# Nanobody variants against Arabidopsis BCAT1

The target was mitochondrial branched-chain-amino-acid aminotransferase 1 (BCAT1) from Arabidopsis thaliana.

Target sequence: KIWGFRMHGTKAAASVVEEHVSGAEREDEEYADVDWDNLGFSLVRTDFMFATKSCRDGNFEQGYLSRYGNIELNPAAGILNYGQGLIEGMKAYRGEDGRVLLFRPELNAMRMKIGAERMCMHSPSVHQFIEGVKQTVLANRRWVPPPGKGSLYLRPLLFGSGASLGVAAASEYTFLVFGSPVQNYFKEGTAALNLYVEEVIPRAYLGGTGGVKAISNYGPVLEVMRRAKSRGFSDVLYLDADTGKNIEEVSAANIFLVKGNTIVTPATSGTILGGITRKSIIEIALDLGYKVEERSVPVEELKEAEEVFCTGTAAGVASVGSITFKNTRTEYKVGDGIVTQQLRSILVGIQTGSIQDTKDWVLQIA

Starting nanobody, numbered sequentially along the chain: EVQLLESGGGEVQPGGSLRLSCAASGFTFSYYDINWYRQAPGKQREWVSTILSGGTTDYAESVEGRFTISRDNAKNTLYLQMSSLRAEDTAVYYCAAGWEKWQVDHWGQGTLVTVKP

All structures and outcomes described here were predicted by computation and remain unverified by experiment.

Candidate 1. The Gly54→Asn variant was predicted to bind far less strongly than the starting design, which served as the first template. In the binder's CDR2 loop, Gly54 had made a backbone hydrogen bond to target Glu283. With asparagine there, the binder could not be placed reliably. Glycine permits backbone angles and close approaches that other residues resist, and the loop may have needed that freedom.

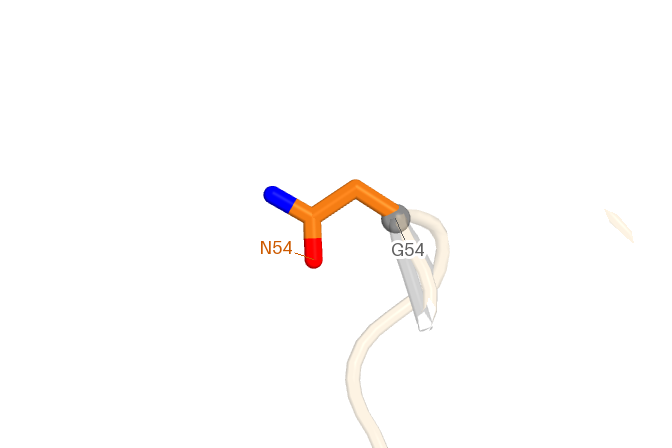
Gly54→Asn, with the old binder laid onto the new pose, the old residue gray and the new one orange; target residues, blue in close-ups, are too distant to be drawn here. In every panel, a dashed line is a polar contact in that particular model; the text goes by what most predictions agree on, which may be fewer bonds.

Candidate 2. With Thr56→Asn, the modelled binder held the target less firmly, and the template stayed. Thr56, also in CDR2, had hydrogen-bonded to target Glu283, Asp287 and Lys359 while resting against Leu286. The variant gave no trustworthy complex, but its longer amide probably could not stand in for a hydroxyl held close to the backbone.

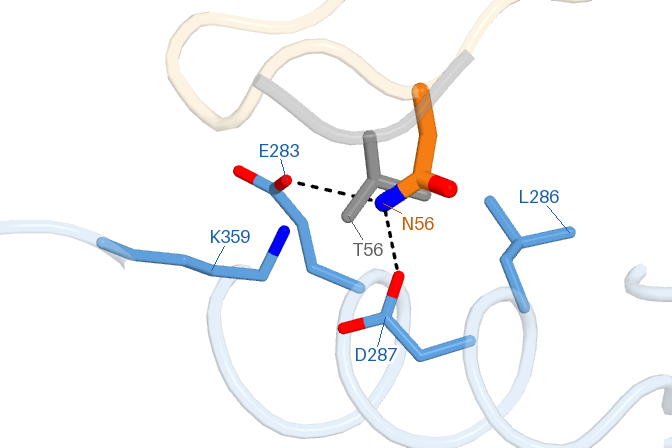
Thr56→Asn, shown with target Glu283, Leu286, Asp287 and Lys359.

Candidate 3. The predicted affinity of the Thr56→Ser variant came out ahead, and it became the template. Serine kept the hydrogen bonds to target Glu283, Asp287 and Lys359 and added one to the backbone of Glu283, though it no longer packed against Asp287. The backbone of binder Gly54 also gained a bond to target Lys359. Keeping the hydroxyl while shedding the methyl group may have let the loop settle better against this helix.

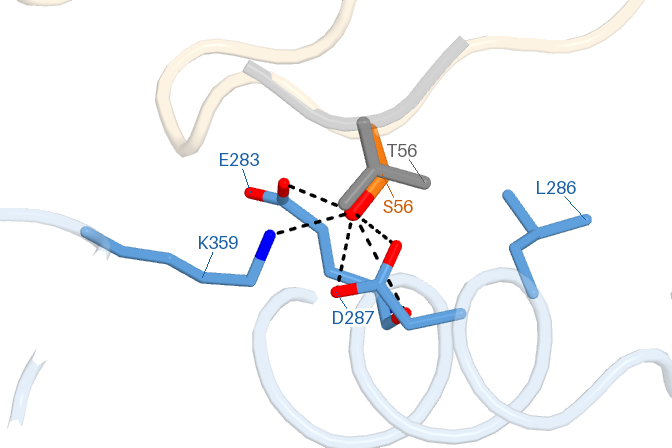
Thr56→Ser, shown with target Glu283, Leu286, Asp287 and Lys359.

Candidate 4. The Tyr31→Gly mutation reduced computed affinity and was not kept. In CDR1, the tyrosine had covered Glu106, Met110 and Val126 on the target's helices, whereas glycine only grazed Leu107 and Met110. Binder Thr28 picked up contact with Met110, but CDR2 lost its packing against target Leu286 and the bond from Gly54 to Lys359. The ring apparently supplied useful buried surface and may have steadied the whole binder.

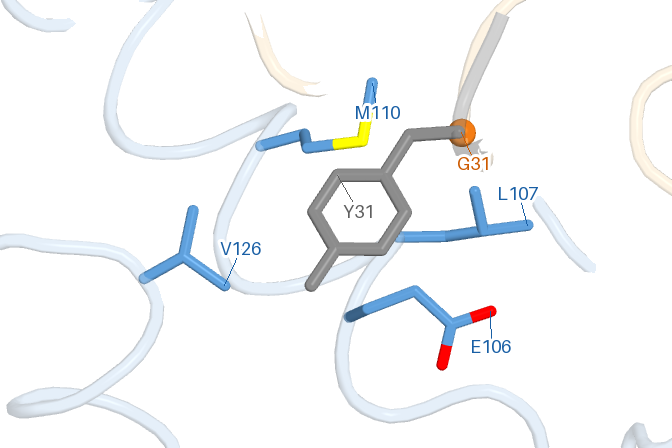
Tyr31→Gly, shown with target Glu106, Leu107, Met110 and Val126.

Candidate 5. In the prediction, the Trp99→His variant seemed to bind about as strongly as the template, which was retained. In CDR3, Trp99 had nestled among target Leu107, Met110, Arg111, Ile114, Ile276 and Lys279 and hydrogen-bonded to the backbone of Gly274. The smaller histidine kept only the Ile114 contact and its own backbone bond to Lys279. Meanwhile, binder Glu100 switched its salt bridge from target Arg278 to Lys279 and escaped the like charge of Glu294, and binder Gln103 bonded to the backbone of target Thr268. These shifts may have offset the lost packing.

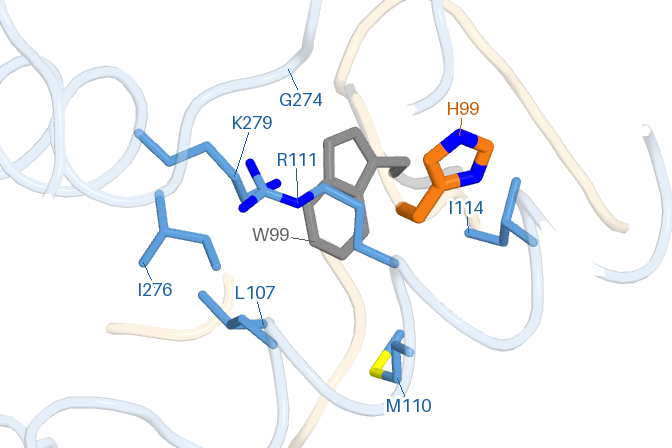
Trp99→His, shown with target Leu107, Met110, Arg111, Ile114, Gly274, Ile276 and Lys279.

Candidate 6. With Trp99→Tyr, the binder was predicted to hold the target more firmly, and the mutation was carried forward. Tyrosine preserved the hydrogen bonds to target Gly274 and Lys279 and most of the packing, exchanging Ile276 for Gly274. Binder Glu100 gained a hydrogen bond to target Thr268 and again moved clear of Glu294. Tyrosine may thus have offered the same relief from repulsion as histidine while still filling the pocket.

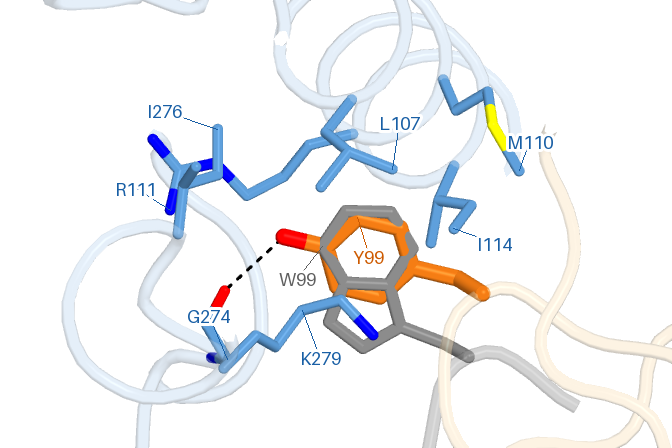
Trp99→Tyr, shown with target Leu107, Met110, Arg111, Ile114, Gly274, Ile276 and Lys279.

Candidate 7. Set against the template, Tyr32→Phe/Gly54→Ser/Lys101→Gln came out far behind in computed affinity. Binder Tyr32 had leaned on target Met110, Gly54 had bonded through its backbone to Glu283 and Lys359, and Lys101 had formed a salt bridge with Glu294. No dependable pose emerged for the variant. The first candidate made the loss of glycine a plausible cause, but the three effects could not be separated.

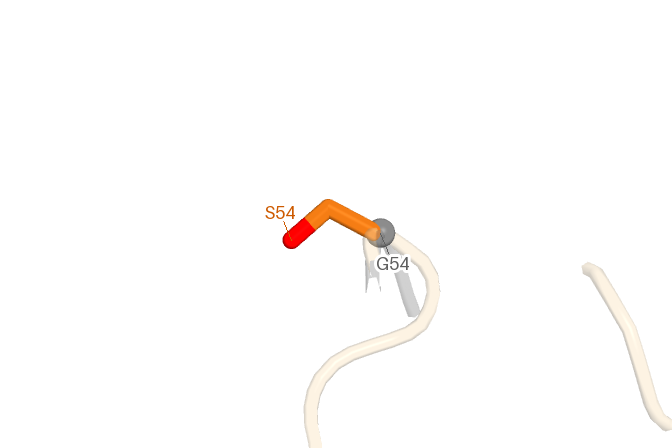
Gly54→Ser, with the old binder laid onto the new pose and no target residue near enough to draw.

Candidate 8. The Gly54→Tyr mutation sharply reduced predicted affinity, so glycine stayed. In the template, its backbone bonded to target Glu283 and Lys359, whereas the variant's position on the target was uncertain. A bulky ring, like the smaller amide before it, probably disturbed the shape or close approach of CDR2.

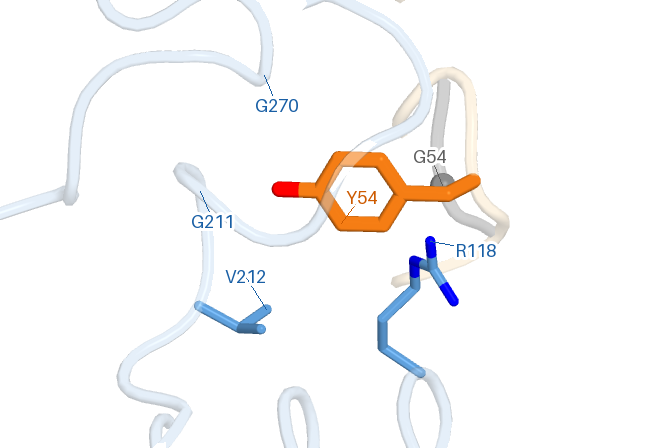
Gly54→Tyr, with the old binder laid onto the new pose, beside target Arg118, Gly211, Val212 and Gly270.

Candidate 9. The modelled Ser56→Glu/Trp102→Gln variant appeared to bind far less strongly than the template and was dropped. Binder Ser56 had bonded to target Glu283, Asp287 and Lys359, and Trp102 in CDR3 had lain against target Glu294. The new contacts could not be established. Glutamate might have been repelled by the two acidic helix residues, and glutamine lacks tryptophan's broad face, so either mutation or both could have been responsible.

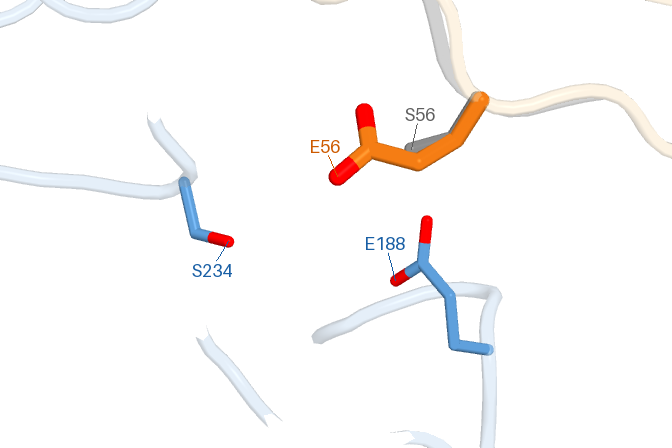
Ser56→Glu, with the old binder laid onto the new pose, beside target Glu188 and Ser234.

Candidate 10. With Leu52→Tyr/Glu100→Asp/Lys101→Arg, the modelled binder gripped the target more firmly and became the template. In CDR2, Leu52 had touched only target Glu283, while tyrosine spread across Ile282, Glu283 and Leu286 and hydrogen-bonded to Glu294. Binder Asp100 kept the bond to target Thr268 but lost the packing there and the salt bridge to Arg278. Binder Arg101 bonded to the backbone of Glu294, replacing lysine's salt bridge. The tyrosine's wider reach offered a plausible explanation, although no mutation was tested alone.

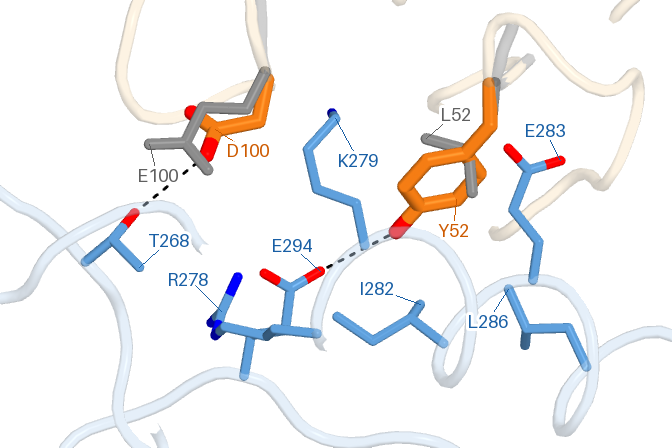
Leu52→Tyr/Glu100→Asp, shown with target Thr268, Arg278, Lys279, Ile282, Glu283, Leu286 and Glu294.

Candidate 11. On this template, the predicted affinity of the Gly54→Asn variant came out far behind. Gly54 had still made its backbone bond to target Glu283, and asparagine again left the complex ill-defined. The mutations accumulated elsewhere had apparently not eased the need for glycine.

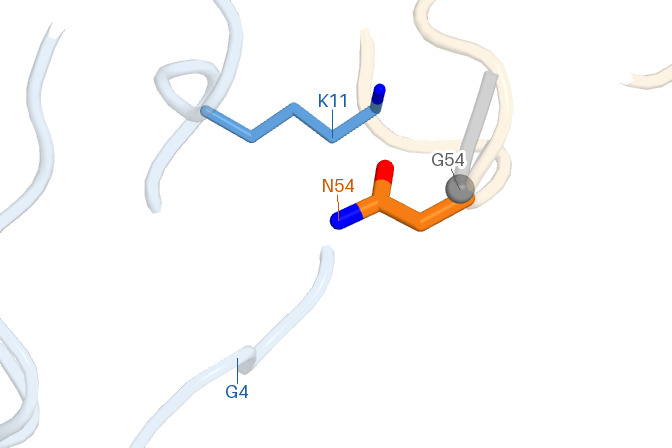
Gly54→Asn, with the old binder laid onto the new pose, beside target Gly4 and Lys11.

Candidate 12. The Tyr52→Leu/Asp100→Glu/Arg101→Asn mutations greatly reduced computed affinity, leaving the template unchanged. They replaced the ring lying across target Ile282, Glu283 and Leu286, along with the residues bonded to Thr268 and the backbone of Glu294. No credible pose showed what formed instead. The variant differed from candidate 6 only in having asparagine for lysine at binder position 101, which hinted that a long, positive side chain mattered near the acidic Glu294.

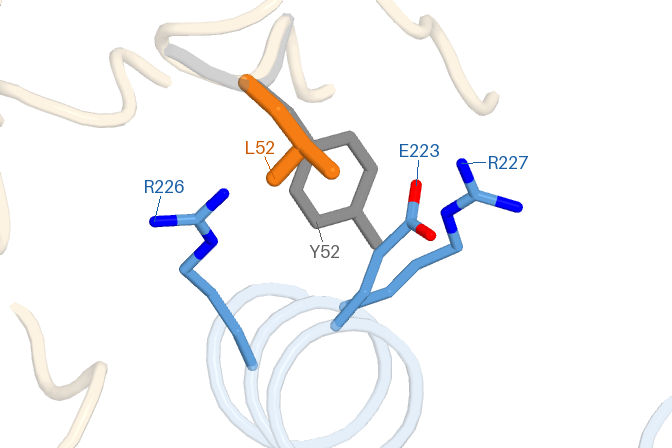
Tyr52→Leu, with the old binder laid onto the new pose, beside target Glu223, Arg226 and Arg227.

Candidate 13. The Asp58→Asn variant was predicted to bind more strongly than the template and replaced it. This CDR2 residue stayed against target Leu286 and gained a hydrogen bond to the backbone of Val292, in a strand. Unlike charged aspartate, asparagine can donate a hydrogen bond to a backbone carbonyl, and its neutral amide was probably easier to accommodate beside leucine.

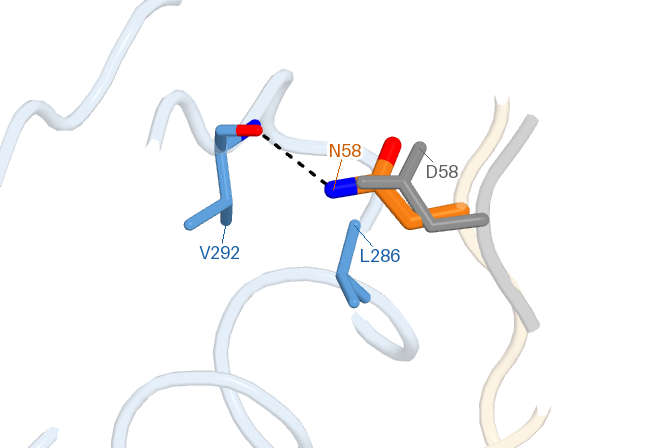
Asp58→Asn, shown with target Leu286 and Val292.

Candidate 14. With Trp102→Lys, the binder was expected to hold the target less firmly, and tryptophan was kept. Its ring had spanned target Ala267, Ser269 and Glu294, of which lysine reached only Ala267. Binder Tyr99 also lost its packing against target Leu107 and Arg111 and its bond to Gly274. Gains that included a Tyr99 bond to the Leu107 backbone and a salt bridge between binder Glu61 and target Lys291 apparently did not compensate.

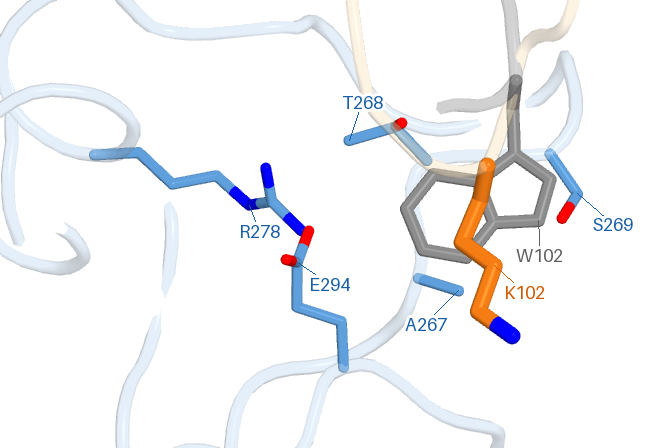
Trp102→Lys, shown with target Ala267, Thr268, Ser269, Arg278 and Glu294.

The best design overall was candidate 13, which carried Leu52→Tyr/Thr56→Ser/Asp58→Asn/Trp99→Tyr/Glu100→Asp/Lys101→Arg. It was predicted to bind far more strongly than the starting nanobody, through a confidently modelled interface.

Final sequence: EVQLLESGGGEVQPGGSLRLSCAASGFTFSYYDINWYRQAPGKQREWVSTIYSGGSTNYAESVEGRFTISRDNAKNTLYLQMSSLRAEDTAVYYCAAGYDRWQVDHWGQGTLVTVKP

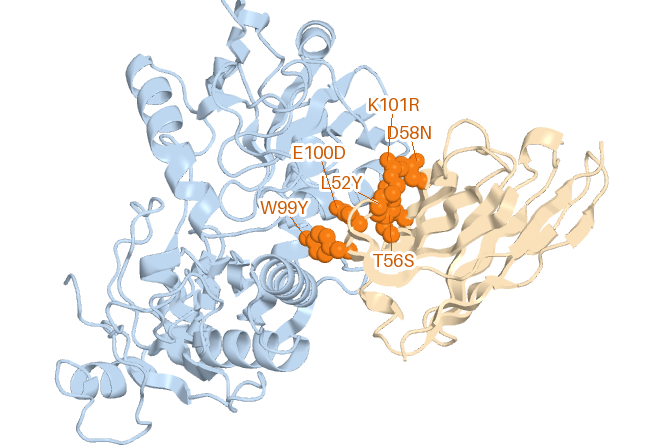
The whole final complex, with the target pale blue, the binder pale orange and the side chains that differ from the start as orange spheres.

The predictions favored a binder whose CDR2 lay closely along the target helix bearing Glu283, Leu286 and Asp287. That meant glycine at binder position 54, a small hydroxyl side chain at 56 and a neutral hydrogen-bond donor at 58. Around target Met110, they favored aromatic rings at binder positions 31 and 99, with tyrosine the best of those tried at 99. Near target Thr268 and Glu294, they favored a broad ring at binder position 102, together with Tyr52, Asp100 and Arg101, a trio supported only as a set. They argued against replacing Gly54, putting an amide or possibly an acid at 56, removing the ring at 31 or 102 and, more tentatively, giving up the positive charge at 101.